Q: The target is the type II secretion system protein GspE N-terminal domain-containing protein from a Bacteroidota bacterium.

Target sequence: MPAKFGELVVEMELVTEEQLEEALTLQKMGRARLGQIMVHERLLTESQVEEVLTFQKSEKGAGRKFGECAVEMGLINEAQLADAVRYQTTSKGVLGDILIDLGYLTEEQRDEVIREQLMG

Starting binder: SFSLEAIFDYMAARYRARKRANGIVFSERRWQRIRARARRIFARRSPHIRRTARSDEAVMRQVQQIMYVAAYRDAEEGGDDDDQ

The two are predicted to dock like this:
Amino acid sequence: MPAKFGELVVEMELVTEEQLEEALTLQKMGRARLGQIMVHERLLTESQVEEVLTFQKSEKGAGRKFGECAVEMGLINEAQLADAVRYQTTSKGVLGDILIDLGYLTEEQRDEVIREQLMG
Amino acid sequence: SFSLEAIFDYMAARYRARKRANGIVFSERRWQRIRARARRIFARRSPHIRRTARSDEAVMRQVQQIMYVAAYRDAEEGGDDDDQ
């Protein structure tokens, strides 16, 4: 079974665990659902997230995205939505690219880790 | 151009102010925790930033991202204000 990129990059001593955790955080932010982010920001409660999801499944919310529904329901405003979306757009791509962008890994080192993943 | 530390201080204060304007108020305890984490991340990135940034604006974009990362990690680790 091939090792995960993150496990190898630390095992090969190319980045520290702290550097990896930073990159993993950025990756999580890019994948996080808006409801989760908004609960973290205390813009919505978990109960309000459920209300938005229910609205989204209704006729009024059909075809609309979560954030649009939350704004239409008056639970947040457009500026708050834009700020929450910025968490998701702060980072893009796969873990190796994030580490390069942060300055913790070079392209050559990423290619080395990929080779190790494939070669075993 | 401004020093990296001056840019960090400015952007951190701006981040807090913008969050307040958007209805997100950090307690002083939570804010100091977030800011300290952001400073540690910034210190780790500073050699790269010094080598590659072409302008103060590029450094500002880096600090903005760092503030989002620091705040996100704080929330993930149960960094609620808890004291109110």

A: All structures and outcomes here are computed, not measured, with each effect judged by comparing predicted interfaces.

Q: The first trial puts K19Y, I41T, Y72K and D80K into the binder. Is predicted binding stronger or weaker?

A: Much weaker, with no reliable pose. In the starting template, K19 on helix 1 forms salt bridges with target E41 and D83, which tyrosine cannot do. Y72 on helix 3 rests against target T25, M29, H40 and Y87, where lysine would put a charge in place of a ring. Either loss could matter.

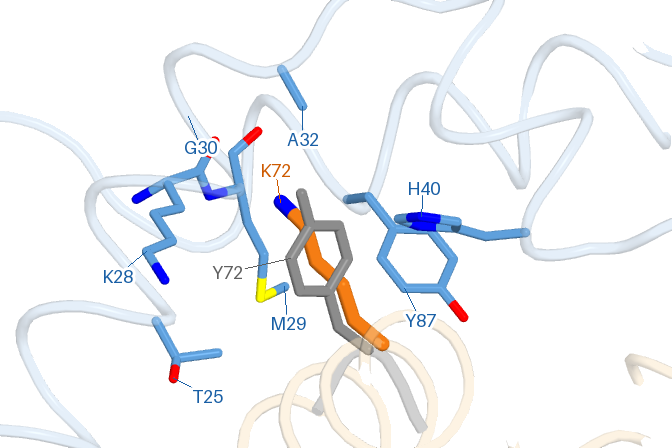
Y72K laid onto the template's pose near target M29, H40 and Y87, with the old side chain gray, the new one orange and target residues blue. Here and below, any dashes link polar atoms that lie close in one sampled model; a bond that most other predictions lack is treated as absent in the text.

Q: Can I order K19Y, V69M, Y72W and D81Y without worrying about losing binding?

A: No, predicted binding drops sharply, and the placement is uncertain. K19's charge goes again, as does the one pairing D81 with target R42. The larger side chains at 69 and 72 may also crowd target T25 and M29.

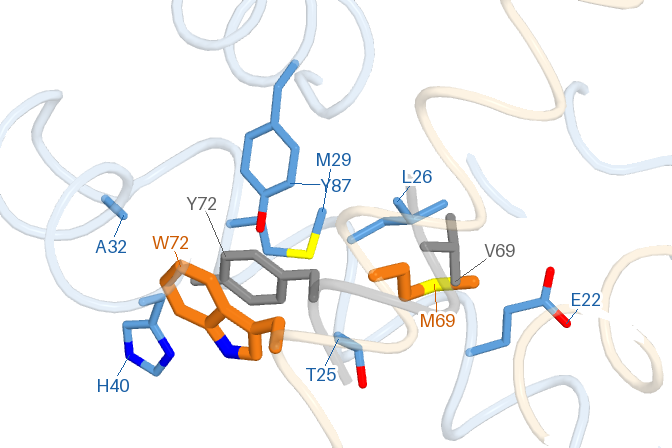
Y72W and V69M near target T25, L26, M29 and Y87.

Q: Do N22L, Y68D, Y72F and D80A strengthen binding?

A: Yes, in the prediction, and this becomes the template. L22 keeps the backbone hydrogen bond to target Q80 and adds packing against A79, Q80 and D83. D68 trades tyrosine's hydrogen bond to target D83 for a salt bridge with R86. F72 stays against target M29, H40 and Y87, now touching K28 and A32 instead of T25. Position 80 has no lasting contact either way. Better packing and charge pairing are plausible reasons, but no single mutation can take the credit.

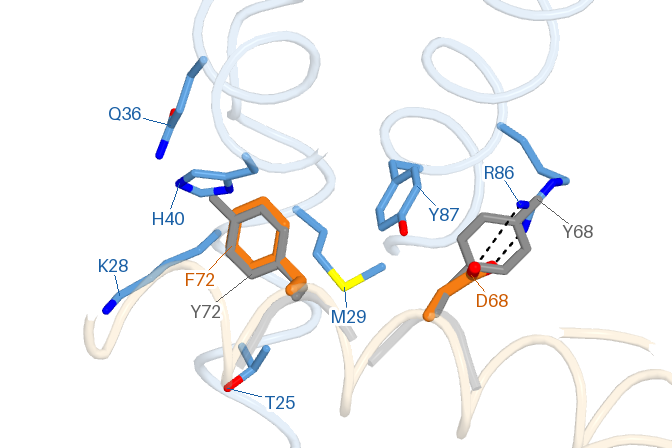
Y72F and Y68D near target M29, H40, R86 and Y87.

Q: Are I24M and R45K likely to strengthen binding?

A: No, they probably weaken it greatly. M24, in a loop, keeps target E41 and L43 and adds D83. K45, on helix 2, still pairs with target E22 but shifts from L102 to Y104. Meanwhile, the binder's I41 and R44 both lose E22, and R44 loses Y104. Keeping the charge may not be enough to hold this helix in place.

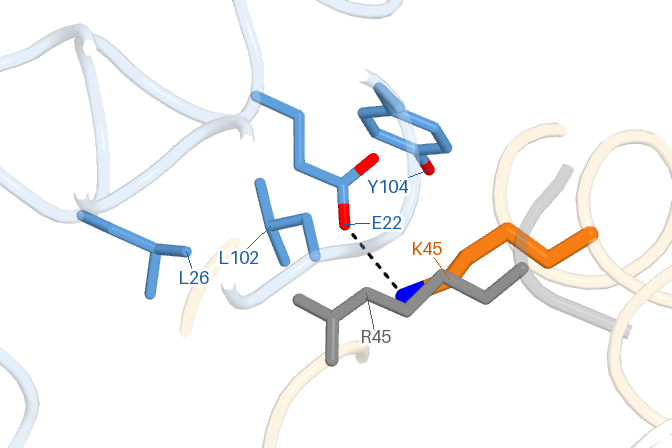
R45K near target E22, L102 and Y104.

Q: How do L22N and D68N look for binding?

A: Very poor in the prediction, with no dependable pose. Asparagine at 22 returns to the starting residue, which lacked leucine's packing. At 68 it keeps aspartate's shape but lacks the charge that pairs with target R86.

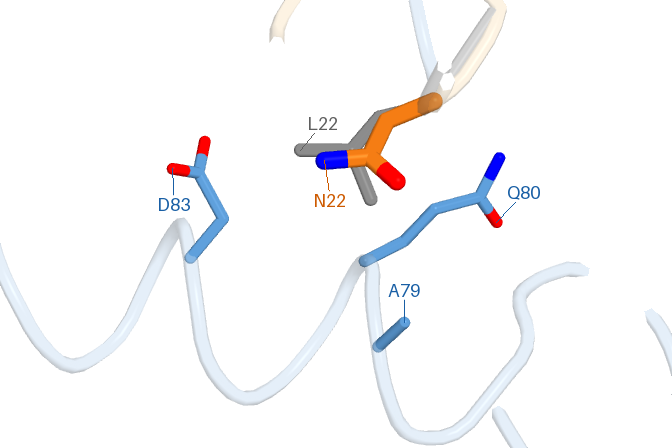
L22N laid onto the template's pose near target A79, Q80 and D83.

Q: Pick the word for predicted binding with L22R, I41Y, H48R and R73Q: stronger or weaker?

A: Weaker. R22 gains a salt bridge with target D83, but the binder's K19 loses its own, so the two may compete. Y41 still touches target E22, and R48 adds a hydrogen bond to the target's D101 backbone. Q73 gives up a salt bridge with target E21 for a hydrogen bond to T25. New polar contacts need not add up to a gain.

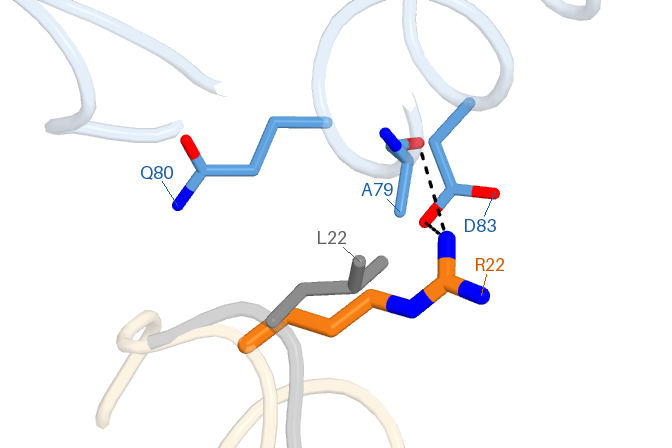
L22R near target A79, Q80 and D83.

Q: Can I order R45Q, Q65K, V69M and E76H without risking binding?

A: No, expect a steep drop; the model cannot place this binder reliably. The mutations remove the charges pairing R45 with target E22 and E76 with target K28, and alter both Q65 and V69, which lie against target L26.

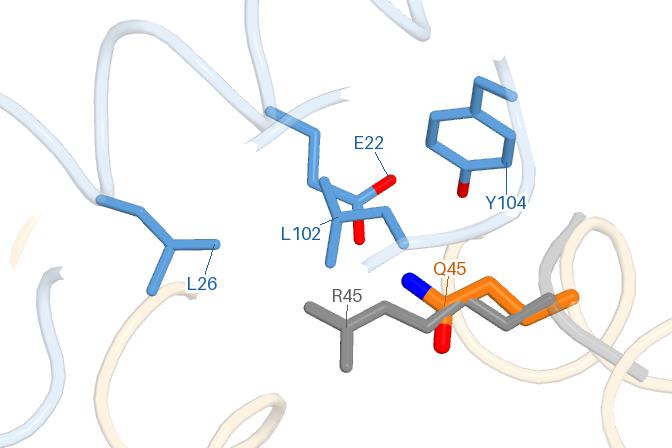
R45Q laid onto the template's pose near target E22 and L102.

Q: Do L22T and I24L strengthen binding?

A: No, predicted binding gets weaker. The shorter T22 keeps target A79 and the backbone bond to Q80, but stops packing against Q80 and D83. L24 only grazes target E41 and loses L43. Leucine and isoleucine differ only in branching, so shape may matter in this loop.

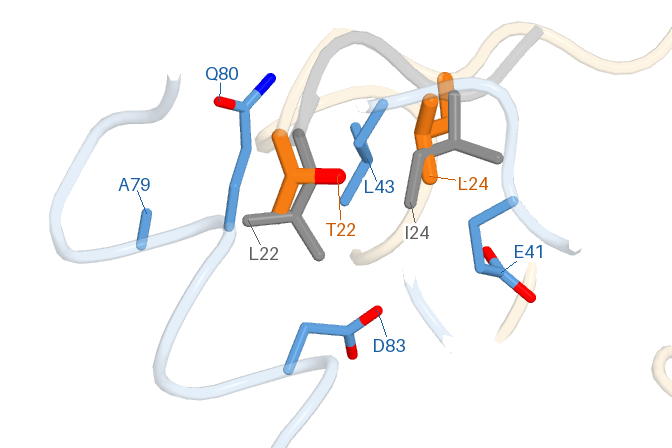
L22T and I24L near target E41, L43, A79 and D83.

Q: Are D68E and F72L likely to strengthen binding?

A: No, they probably weaken it severely, and no clear pose emerges. Glutamate keeps the charge facing target R86 but extends it farther out. Leucine stays hydrophobic but lacks the broad ring lying against target M29, H40 and Y87. Either change in geometry could be responsible.

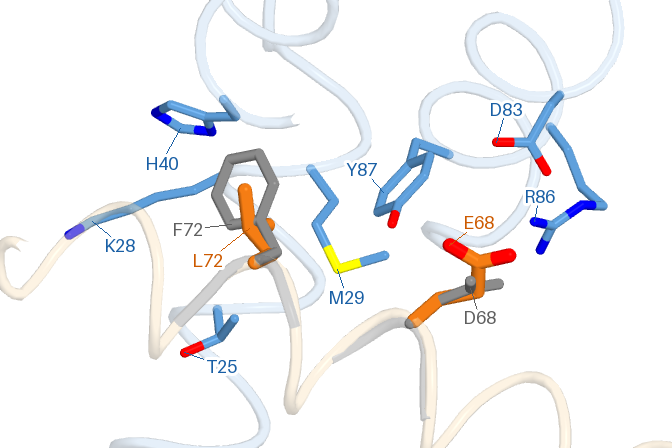
F72L and D68E laid onto the template's pose near target M29, H40, R86 and Y87.

Q: How do L22N, Q64I, Q65R and V69I look?

A: Poor; predicted binding deteriorates. N22 retains only the backbone bond to target Q80, and R65 loses target L26. I69 keeps valine's contacts, while position 64 still just brushes target R86. Since N22 allows a pose here, D68N may have contributed to the earlier loss of one.

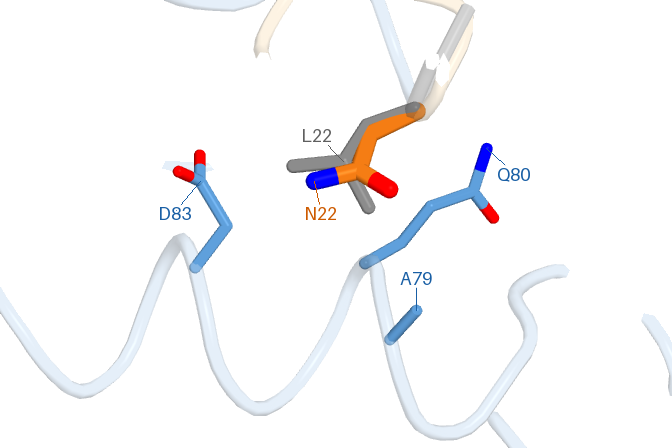
L22N near target A79, Q80 and D83.

Q: With R30A and R73Q, is predicted binding stronger or weaker?

A: Stronger, and both carry forward into the template. R30 on helix 2 sat near target R42, so alanine presumably relieves repulsion between positive charges. Q73 again exchanges the salt bridge with target E21 for a hydrogen bond to T25. It also appeared in a weaker variant, so its own contribution is unclear.

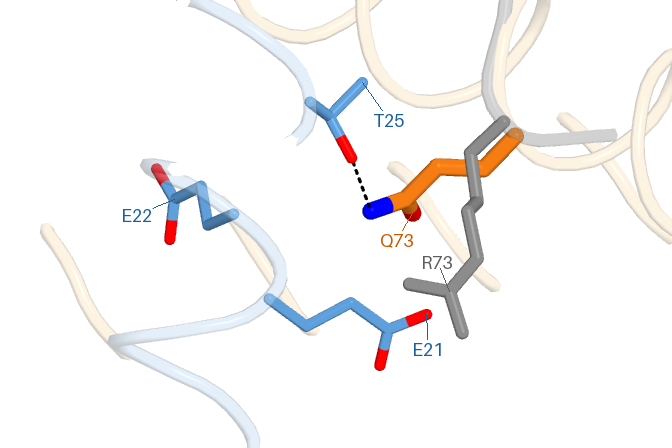
R73Q near target E21, E22 and T25.

Q: Can I order K19E, R45Q, V69L and A71I and expect binding to hold?

A: No, it likely falls a long way, with no trustworthy pose. K19E points an acid at the acidic target residues E41 and D83, and R45Q cannot form the salt bridge with target E22. The other mutations add bulk near target L26 and Y87.

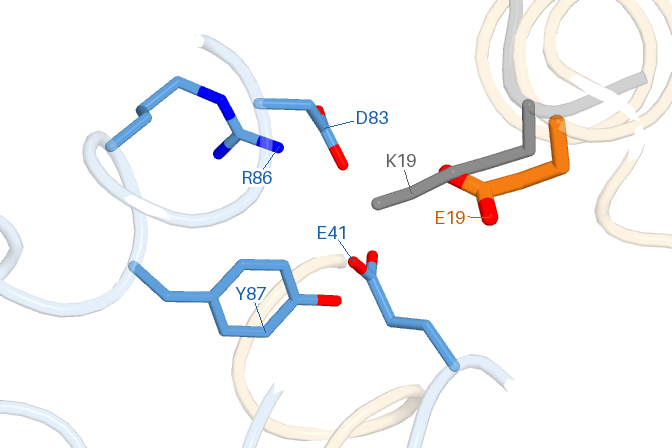
K19E laid onto the template's pose near target E41, D83 and Y87.

Q: Do R45L, D68L, A71K and D83S strengthen binding?

A: No, predicted binding is far weaker and the pose unresolved. Leucine might pack at 45 and 68, but cannot replace the salt bridges to target E22 and R86. K71 adds a charge near target Y87, while the binder's D83 had no regular contact to lose.

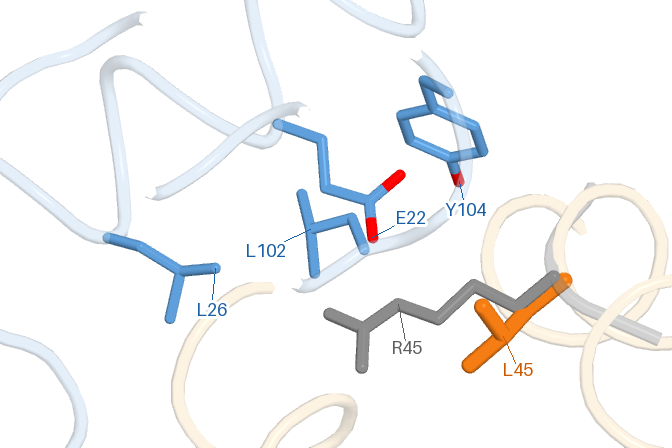
R45L near target E22, L102 and Y104.

Q: Are K19E, R44N, Q73N and E77M likely to strengthen binding?

A: No, they probably weaken it badly, leaving no settled pose. Besides the charge reversal at 19, R44N removes a long, basic side chain that pairs with target E22 and touches E18 and Y104. N73 may fall short of target T25. Any relief from removing E77's charge near target E21 does not compensate.

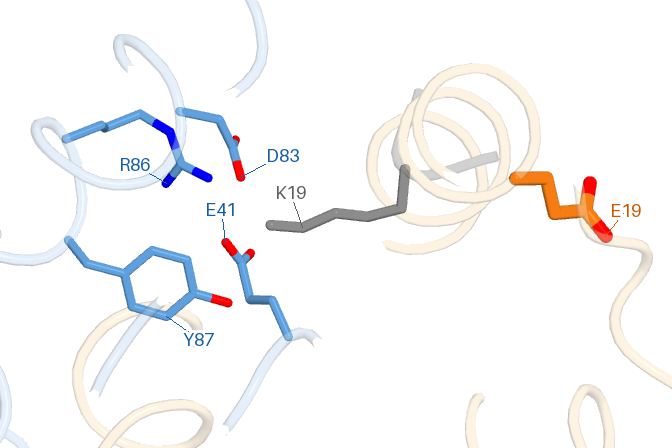
K19E laid onto the template's pose near target E41, D83 and R86.

Q: How do Y15R, I24L, R44K and V69L look?

A: Very poor for predicted binding, and the placement is unreliable. R15 replaces a tyrosine hydrogen-bonded to target Y87. The rest look conservative, but reshape side chains facing target L43, E22 and L26. The contacts do not single out a cause.

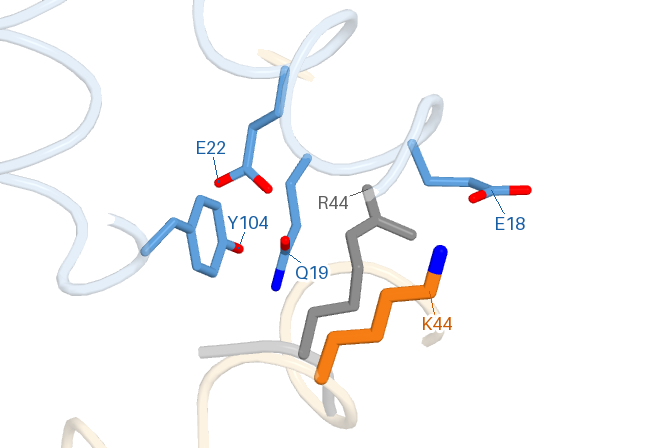
R44K laid onto the template's pose near target E18, E22 and Y104.

Q: Stronger or weaker in the prediction with Y15F and Q32R?

A: Neither; about equal, so the template stays. F15 loses the hydrogen bond to target Y87, and position 32 makes no consistent contact before or after. That hydrogen bond appears dispensable.

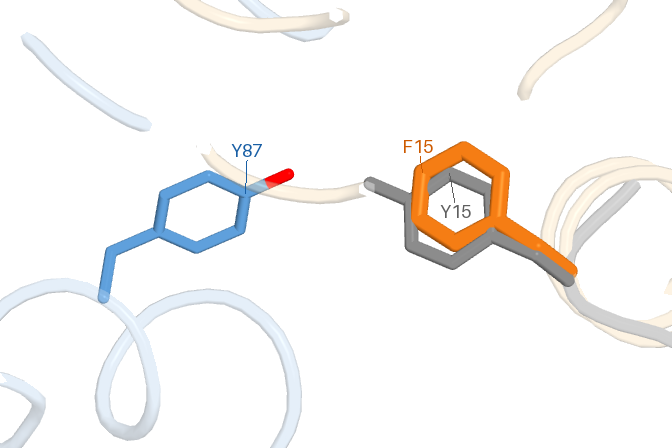
Y15F near target Y87.

Q: Can I order Q65I, F72T, Q73M and E77W without losing binding?

A: No, predicted binding drops heavily. The small T72 hydrogen-bonds to target Y87 but loses K28 and H40. I65 loses target L26, M73 replaces the hydrogen bond to target T25 with packing alone, and W77 touches target Q36. The binder's R45 also loses its salt bridge with target E22, suggesting that the disturbance spreads beyond helix 3.

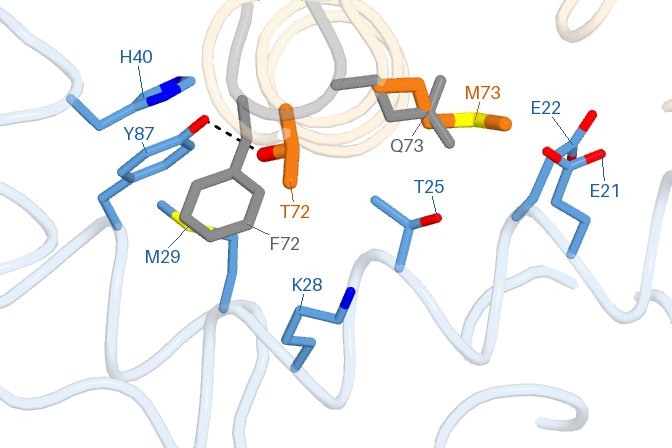
F72T and Q73M near target T25, M29, H40 and Y87.

Q: Do L22V, I24R, D68M and F72M strengthen binding?

A: No, the prediction is much weaker. V22 packs only against target A79, and R24 leaves target E41 and L43 to sit by the like-charged R42. M68 touches target M29, R86 and Y87 but forms no salt bridge. M72 keeps most of the ring's contacts, losing target K28. Unfavorable charge changes and thinner packing may both contribute.

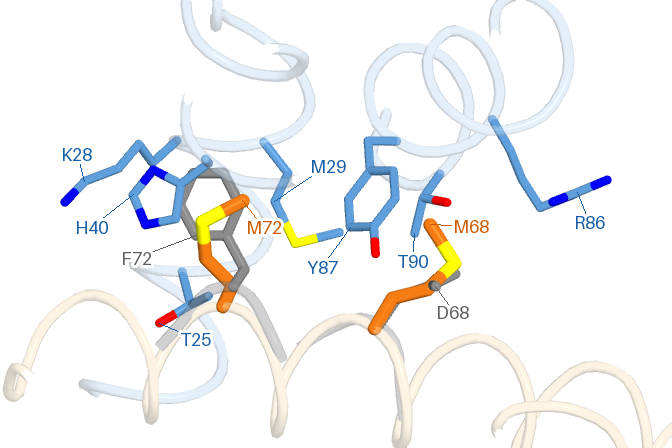
F72M and D68M near target M29, H40, R86 and Y87.

Q: Are R45M and Q64Y likely to strengthen binding?

A: No, they probably weaken it greatly, with no convincing pose. Methionine is long and flexible like arginine but cannot pair with target E22. Y64 adds bulk where glutamine scarcely touched target R86, so the loss cannot be pinned on 45 alone.

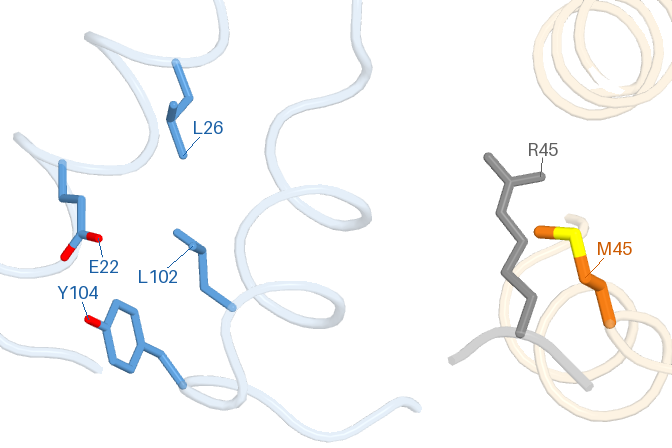
R45M near target E22, L102 and Y104.

Q: Which design comes out best overall?

A: The template carrying N22L, R30A, Y68D, Y72F, R73Q and D80A. Its interface is confidently modelled, and it is predicted to bind better than the starting design.

Final binder: SFSLEAIFDYMAARYRARKRALGIVFSERAWQRIRARARRIFARRSPHIRRTARSDEAVMRQVQQIMDVAAFQDAEEGGADDDQ

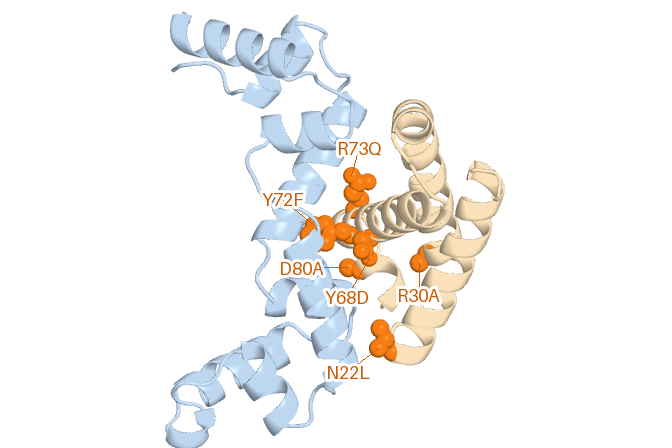
The whole final complex, with the target pale blue, the binder pale orange and side chains that differ from the start as orange spheres.

Q: What does this target want from a binder?

A: The predictions favor close packing surrounded by matched charges. For packing, they favor phenylalanine at 72 against target M29, H40 and Y87, leucine at 22 against target A79, Q80 and D83, isoleucine at 24 against target E41 and L43, and valine at 69 against target T25 and L26. For charge, they favor K19 facing target E41 and D83, arginines at 44 and 45 facing target E22, D68 facing target R86, and E76 facing target K28. Glutamine suits 65 and 73, while Y15's hydroxyl seems optional.

They disfavor positive charge near target R42, losing the ring at 72, shortening the side chain at 22, and replacing the paired charges, even with similar residues. Because every trial combines mutations, these preferences remain inferences.